Nanobody design against a regulatory protein from unclassified Caudoviricetes

The starting design is a 125-residue nanobody that sits on a largely helical face of its target, a regulatory protein from unclassified Caudoviricetes. None of these binders has been made or assayed; all structures and binding effects are computed.

Target: MPKLAVKRDTDYRLTVMIRGEMAAQEISIEKAAEYAGMARSTLYDLLKSPTSYFPQTLRLMRKLSIPVEEMRAAISYPW

Starting nanobody: QVQLVESGGGLVQAGGSLRLSCAASGRISDDYLFGWFRQAPGKEREFVAAIGWRDGITYYADSVKGRFTISRDNAKNTVYLQMNSLKPEDTAVYYCAAIDILEVRDPDANGWKYWGQGTQVTVSS

In silico complex, binder last:
């Protein structure tokens, strides 16, 4: 349970950052898929579990100009 | 399965302030992102602000940064938009919206599943 709980919290935070930033910049799902280098259908899987698609997630977040400091904070493990 | 009702709209002079409320009912998940959008007559609906329900992380359109503040009260199932230093170009119908950030969706350009009916904000010179 602790491992799943930690991954779910990290996934939640990454998804919130991605979806919030997409909303703020008015970036469509189609454009976000392009940013991630994925098909649109696969992007939905990324949004459900960004840690399962980490290279694509990092590419997407960099294209959305999410600061490295915020990405690090989202993946921090609470002890 | 979430219903959203906006309130607090009205007529206000330029430079004034107004606070909008969005009462949410139904099944609210910690995984929801709540947002405010606005639409002026003859224009496309545009994003104003969003807040994550669990962590309270906020996002703002550039046009409202520093003037508008989104917040939420989890105990009251309510999202707020405090609008300060209002300008005539802020005149619009303001909509509250919500989306489950973990549920697989095929959102259009608006991206959001649940919408309120809107509340009119009019800023006069």

Numbering runs sequentially along each chain, not by an antibody scheme. Binder Ile101, in CDR3, lies against target Tyr12, Thr15, Val16 and Arg19. In CDR2, Arg54 and Asp55 meet target Tyr12, Arg54 pairs with target Asp9, and Tyr59 covers target Val16, Gly20 and Glu21. Binder Leu33 rests on target Arg19, framework Phe47 on target Ala23 and Ala24, and Val104 on target Tyr44, while Asp106 forms a salt bridge with target Arg40. Each step mutates the reference, meaning the best binder so far.

Step 1. The Asp30Trp + Ile99Trp variant is predicted to engage the target less strongly than the reference. The original residues only graze target Tyr12 and Arg19, respectively. Two bulky indoles may be hard to accommodate, but the variant has no reliable pose to check.

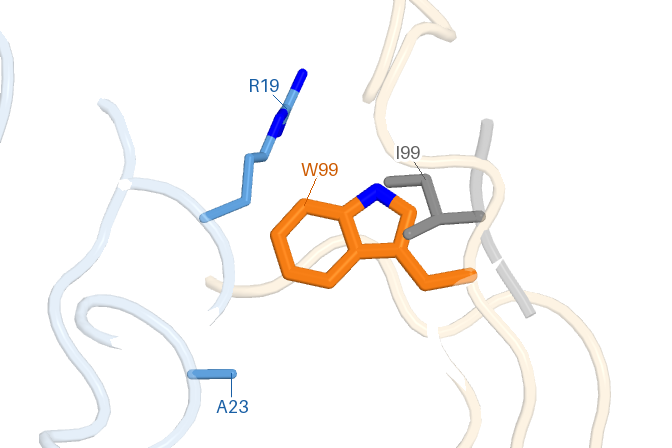
Ile99Trp near target Arg19 and Ala23, with the old side chain gray, the new one orange and target residues blue. Here and below, any dashes link polar atoms that lie close in one sampled model; the text goes by what most predictions agree on, which may be fewer bonds.

Step 2. For Leu102Gln + Asp106Met, the computed binding call is about unchanged, and the reference stays. Position 102 remains peripheral. Met106 trades the salt bridge with target Arg40 for packing against target Arg19, and binder Tyr59 gains a hydrogen bond to the backbone of target Met17. The salt bridge looks replaceable.

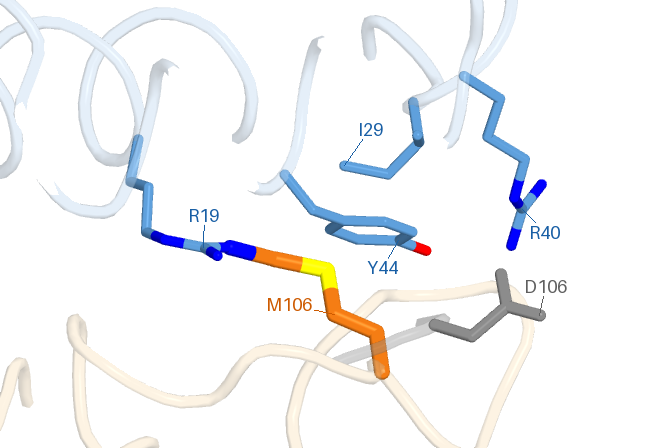
Asp106Met with target Arg19, Ile29, Arg40 and Tyr44.

Step 3. Ile101Leu + Asp106Phe sends predicted affinity down. The pair alters the branching of a central side chain and removes the charge partner of target Arg40. With no dependable pose, the cost cannot be assigned to either.

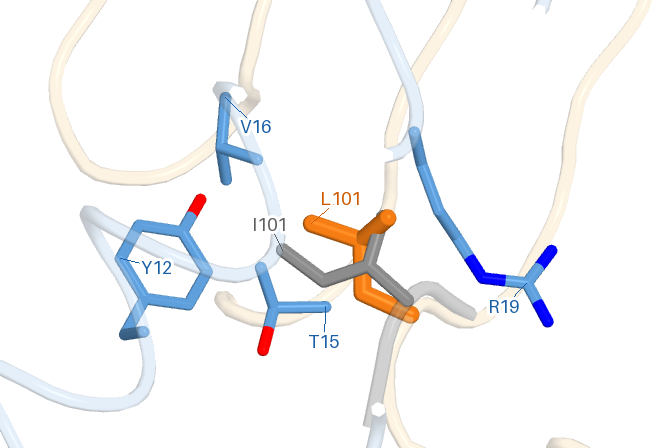
Ile101Leu with target Tyr12, Thr15, Val16 and Arg19.

Step 4. The Leu33Val + Tyr59Ile variant is expected to bind less strongly than the reference. Shorter side chains may reach less of target Arg19 and of the Val16 to Glu21 stretch, though the new placement is too uncertain to confirm this.

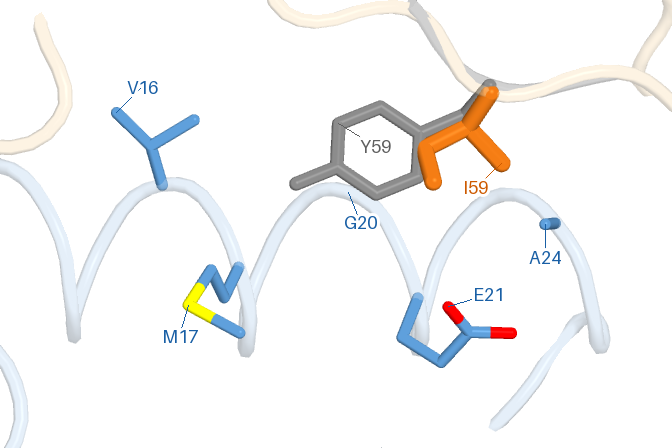
Tyr59Ile, laid onto the earlier pose, with target Val16, Gly20 and Glu21.

Step 5. For Asp30Phe + Arg105Asp, modelled binding weakens. The old residues merely brush target Tyr12 and Tyr44, and the variant cannot be placed reliably, so contacts do not explain the loss.

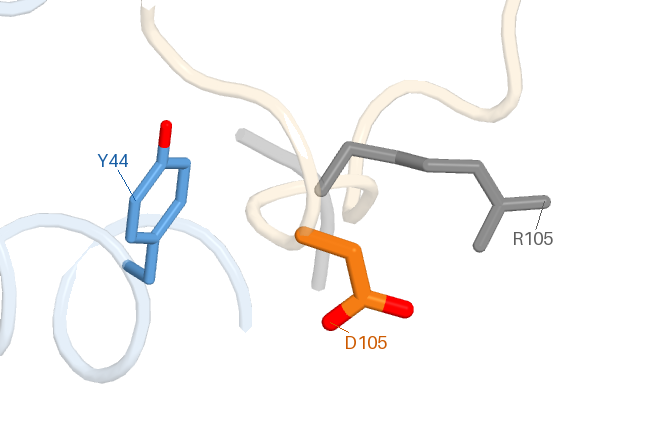
Arg105Asp, laid onto the earlier pose, beside target Tyr44.

Step 6. Asp55Leu + Asp106Gly moves predicted affinity up and becomes the reference. Leu55 lies against target Tyr12 as the aspartate did, and a nonpolar side chain plausibly suits that ring better. Gly106 gives up the salt bridge to target Arg40 and makes no lasting contact. Either mutation could supply the gain.

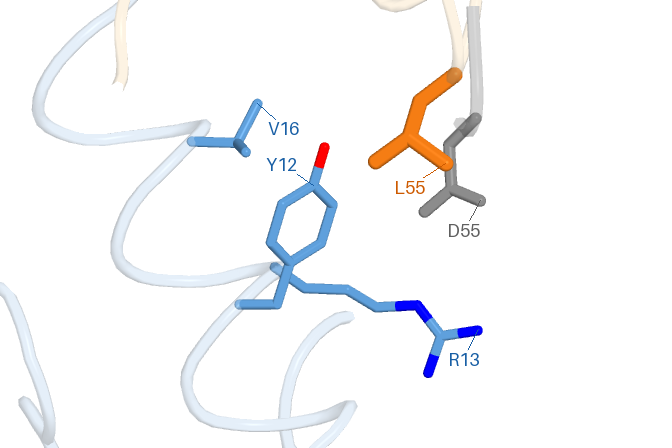
Asp55Leu with target Tyr12, Arg13 and Val16.

Step 7. The Leu55Asp + Ile99Gly variant is predicted to engage far less strongly than the reference. It returns a charge beside target Tyr12 and deletes a side chain near target Arg19. Glycine may also loosen CDR3, but no trustworthy pose emerges.

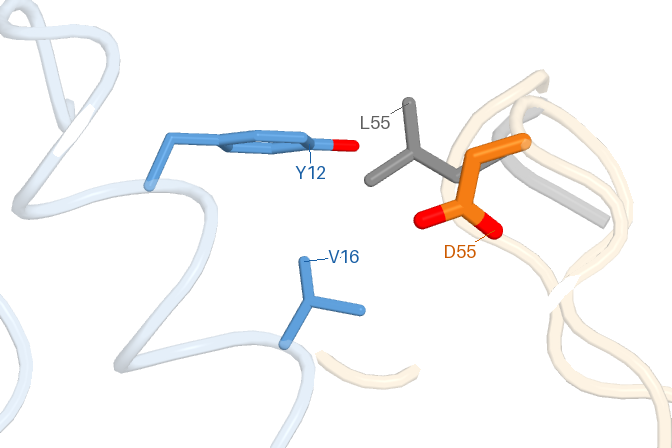
Leu55Asp, laid onto the earlier pose, with target Tyr12 and Val16.

Step 8. For Leu102Asp + Arg105Met, the computed call is much weaker binding. Position 102 loses a backbone hydrogen bond with target Leu4 and its packing against target Tyr12, while Met105 finds target Tyr44. The binder shifts, and its Arg54 and Leu55 leave target Tyr12. New CDR1 contacts, including a salt bridge to target Arg8, apparently do not compensate.

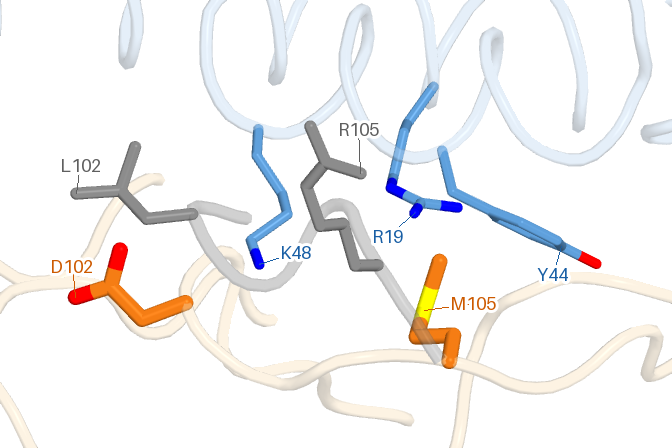
Leu102Asp + Arg105Met, with the old binder laid onto the new pose, near target Arg19, Tyr44 and Lys48.

Step 9. Arg54Met + Ala109Lys lowers predicted affinity. Met54 still meets target Tyr12, but the pose moves and position 109 switches its backbone hydrogen bond from target Arg19 to Ile29. Binder Glu103 also loses its bond to Arg19, suggesting that a looser hold on this arginine contributes.

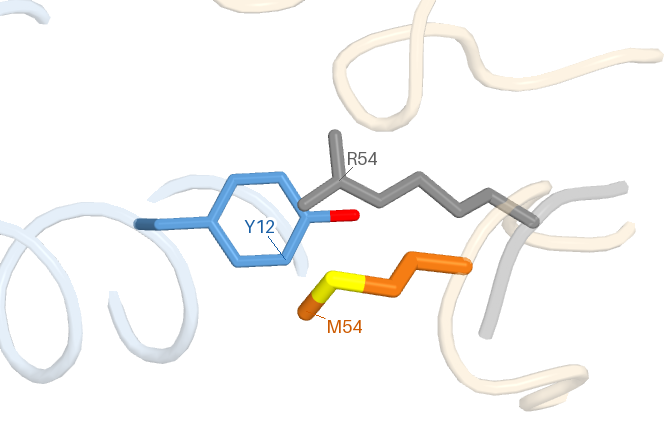
Arg54Met beside target Tyr12.

Step 10. The Tyr59Trp + Asp108Gly variant is predicted to engage more strongly and is carried forward. In the outgoing reference, Tyr59 covers target Gly20 and Glu21. In a shifted pose, Trp59 adds target Val16, Met17 and Ala24 and hydrogen bonds to Glu21, while Gly108 only skims target Glu26. A broad indole plausibly suits the flat patch around a helical glycine, although this step does not isolate it.

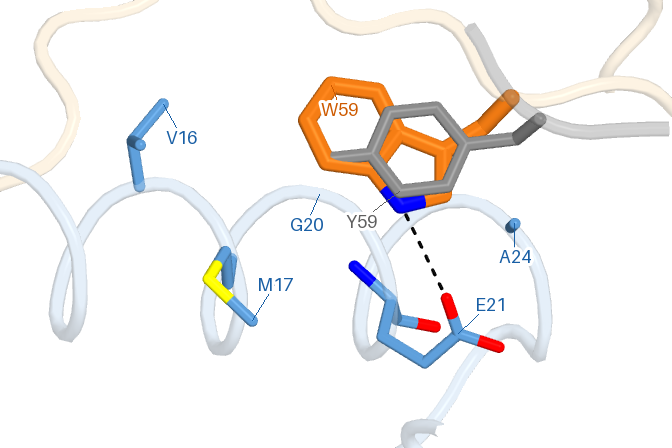
Tyr59Trp with target Val16, Met17, Gly20, Glu21 and Ala24.

Step 11. For Ile99Glu + Gly111Gln, modelled binding improves, and both join the reference. Glu99 turns a glancing contact with target Arg19 into a salt bridge, and Gln111 reaches target Ile29, where glycine had no stable contact. Binder Phe47 and Pro107 gain packing while Leu33, Leu102 and Val104 lose some. Charge pairing and added surface may both help.

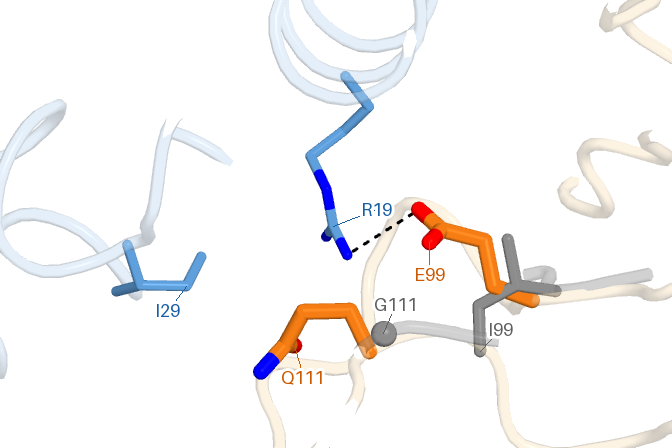
Ile99Glu + Gly111Gln with target Arg19 and Ile29.

Step 12. Tyr32Asp + Pro107Gly sends predicted affinity sharply down. Position 107 leaves target Arg40, and Asp32 scarcely reaches target Tyr12. Binder Trp59, Ile101 and Gln111 each lose a contact, despite gains elsewhere in CDR2. Replacing rigid proline with glycine may unsettle CDR3.

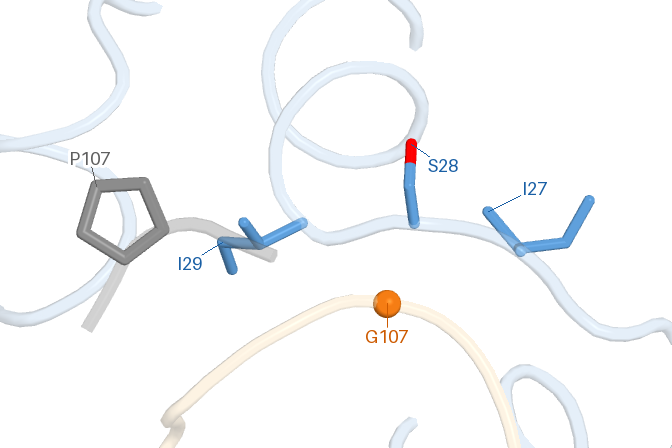
Pro107Gly, with the old binder laid onto the new pose, near target Ile27, Ser28 and Ile29.

Step 13. The Tyr32Asp + Val104Ile variant is expected to bind far less strongly than the reference. Val104 normally lies against target Ile29 and Tyr44, but the variant has no reliable pose. Tyr32 makes no persistent target contact, yet Tyr32Asp now appears in two large losses, hinting that the ring supports the binder's own loops.

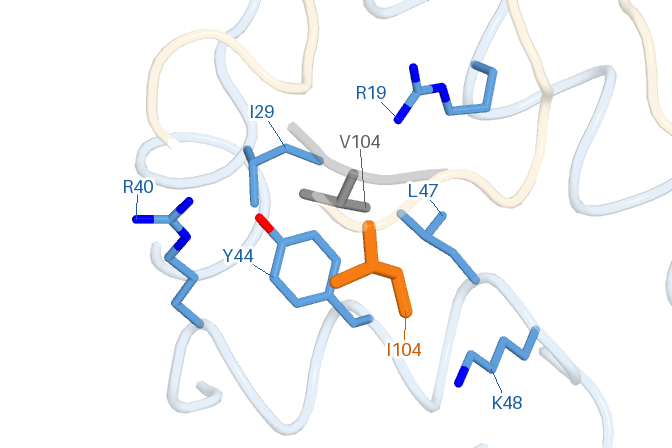
Val104Ile with target Ile29, Tyr44 and Leu47.

Step 14. For Glu99Ile + Val104Ile, the computed call is greatly weakened binding. Ile104 keeps the valine's contacts and adds target Leu47, whereas Ile99 forfeits the salt bridge to target Arg19. The lost bridge is a likely cause, but Val104Ile also features in the previous loss and remains suspect.

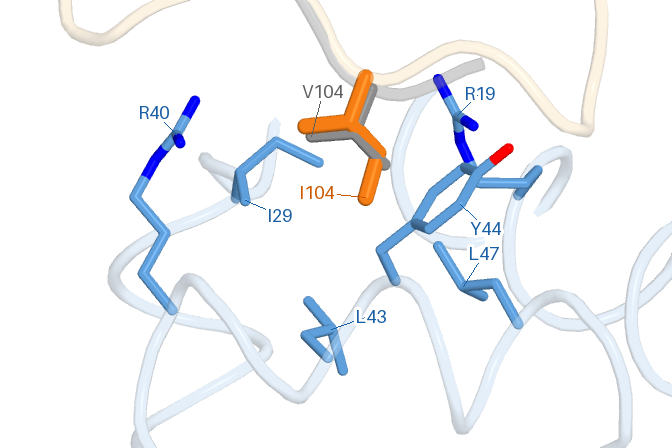
Val104Ile with target Arg19, Ile29, Tyr44 and Leu47.

Step 15. Trp59Pro + Gly108Ile cuts predicted affinity steeply. Pro59 makes only faint contacts in place of the indole's broad packing and hydrogen bond, and position 108 stays unengaged. Binder Ile101, Pro107 and Gln111 also lose packing. Proline probably leaves the helix uncovered and may distort the binder's backbone.

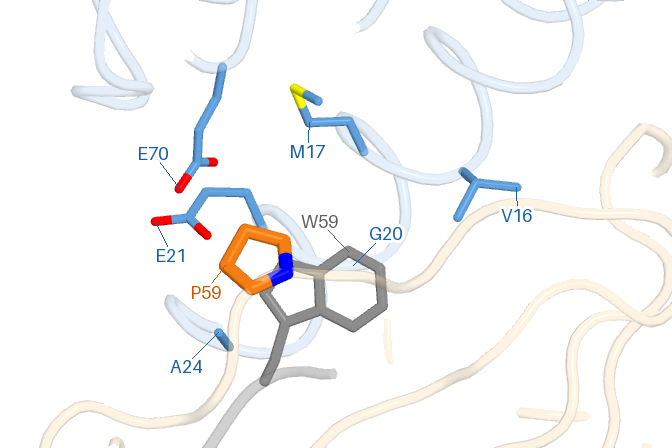
Trp59Pro with target Val16, Met17, Gly20, Glu21 and Ala24.

Step 16. The Ile101Thr + Gly106Leu variant is predicted to engage far less strongly. Smaller, polar Thr101 only grazes target Thr15, Val16 and Arg19, and binder Glu103 and Val104 each lose a contact. Leu106 gains a backbone hydrogen bond with target Arg40, seemingly a poor exchange for central packing.

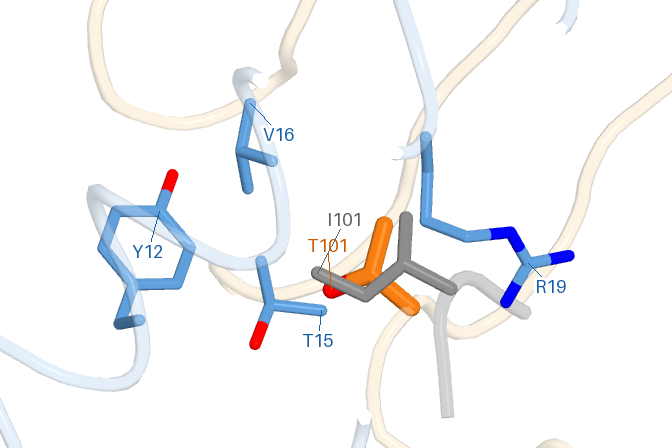
Ile101Thr with target Tyr12, Thr15, Val16 and Arg19.

Step 17. For Gly52Leu + Glu103Gln, modelled binding is much weaker. Gln103 keeps the backbone hydrogen bond with target Arg19, while Leu52 packs against target Val16, which glycine hardly touched. The added bulk may drive the accompanying pose shift, in which binder Arg54 and Glu99 lose their salt bridges.

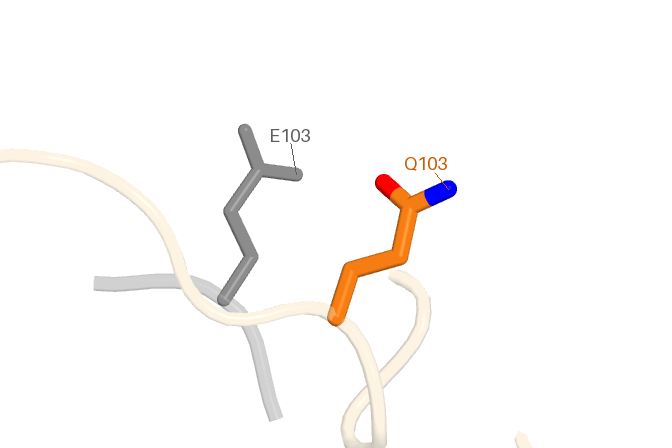
Glu103Gln, with no target residue close enough to draw.

Step 18. Trp59Tyr + Ile101Leu takes predicted affinity far down. Tyr59 keeps the hydrogen bond to target Glu21 but uncovers target Val16, Met17 and Ala24, and binder Gln111 and Trp112 lose packing. Leu101 retains the isoleucine's contacts, which points toward the smaller ring as the cause, although Ile101Leu also accompanies the loss in step 3.

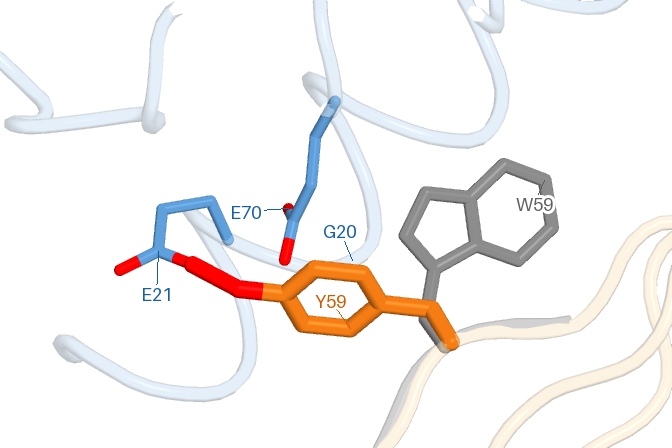
Trp59Tyr, with the old binder laid onto the new pose, near target Gly20, Glu21 and Glu70.

The best design is the reference from step 11, carrying Asp55Leu + Tyr59Trp + Ile99Glu + Asp106Gly + Asp108Gly + Gly111Gln. It is predicted to bind far better than the start, with a confidently modelled interface.

Final nanobody: QVQLVESGGGLVQAGGSLRLSCAASGRISDDYLFGWFRQAPGKEREFVAAIGWRLGITWYADSVKGRFTISRDNAKNTVYLQMNSLKPEDTAVYYCAAEDILEVRGPGANQWKYWGQGTQVTVSS

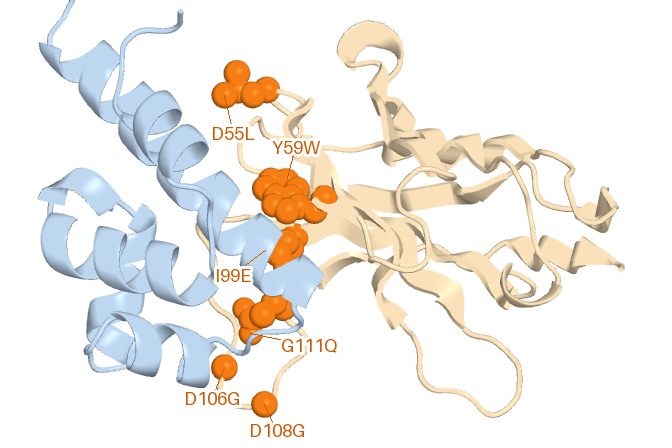
The final complex, with the target pale blue, the binder pale orange and side chains that differ from the start as orange spheres.

The predictions favor a binder that covers the target helix from Tyr12 to Ala24 with nonpolar surface: leucine at 55 against target Tyr12, tryptophan at 59 over target Gly20 and its neighbors, and isoleucine at 101 between target Tyr12 and Arg19. They favor charges with partners, namely Glu99 for target Arg19 and Arg54 for target Asp9, while the binder's aspartates at 55, 106 and 108 appear dispensable. Binder Val104, Pro107 and Gln111 extend the contact across target Ile29, Arg40 and Tyr44.

Because the mutations come in pairs, individual preferences remain inferences. With that limit, the predictions argue against shrinking binder position 59, replacing Ile101, removing the charge at 99, adding bulk at 52, putting glycine at 107, or placing aspartate at 32 or 102.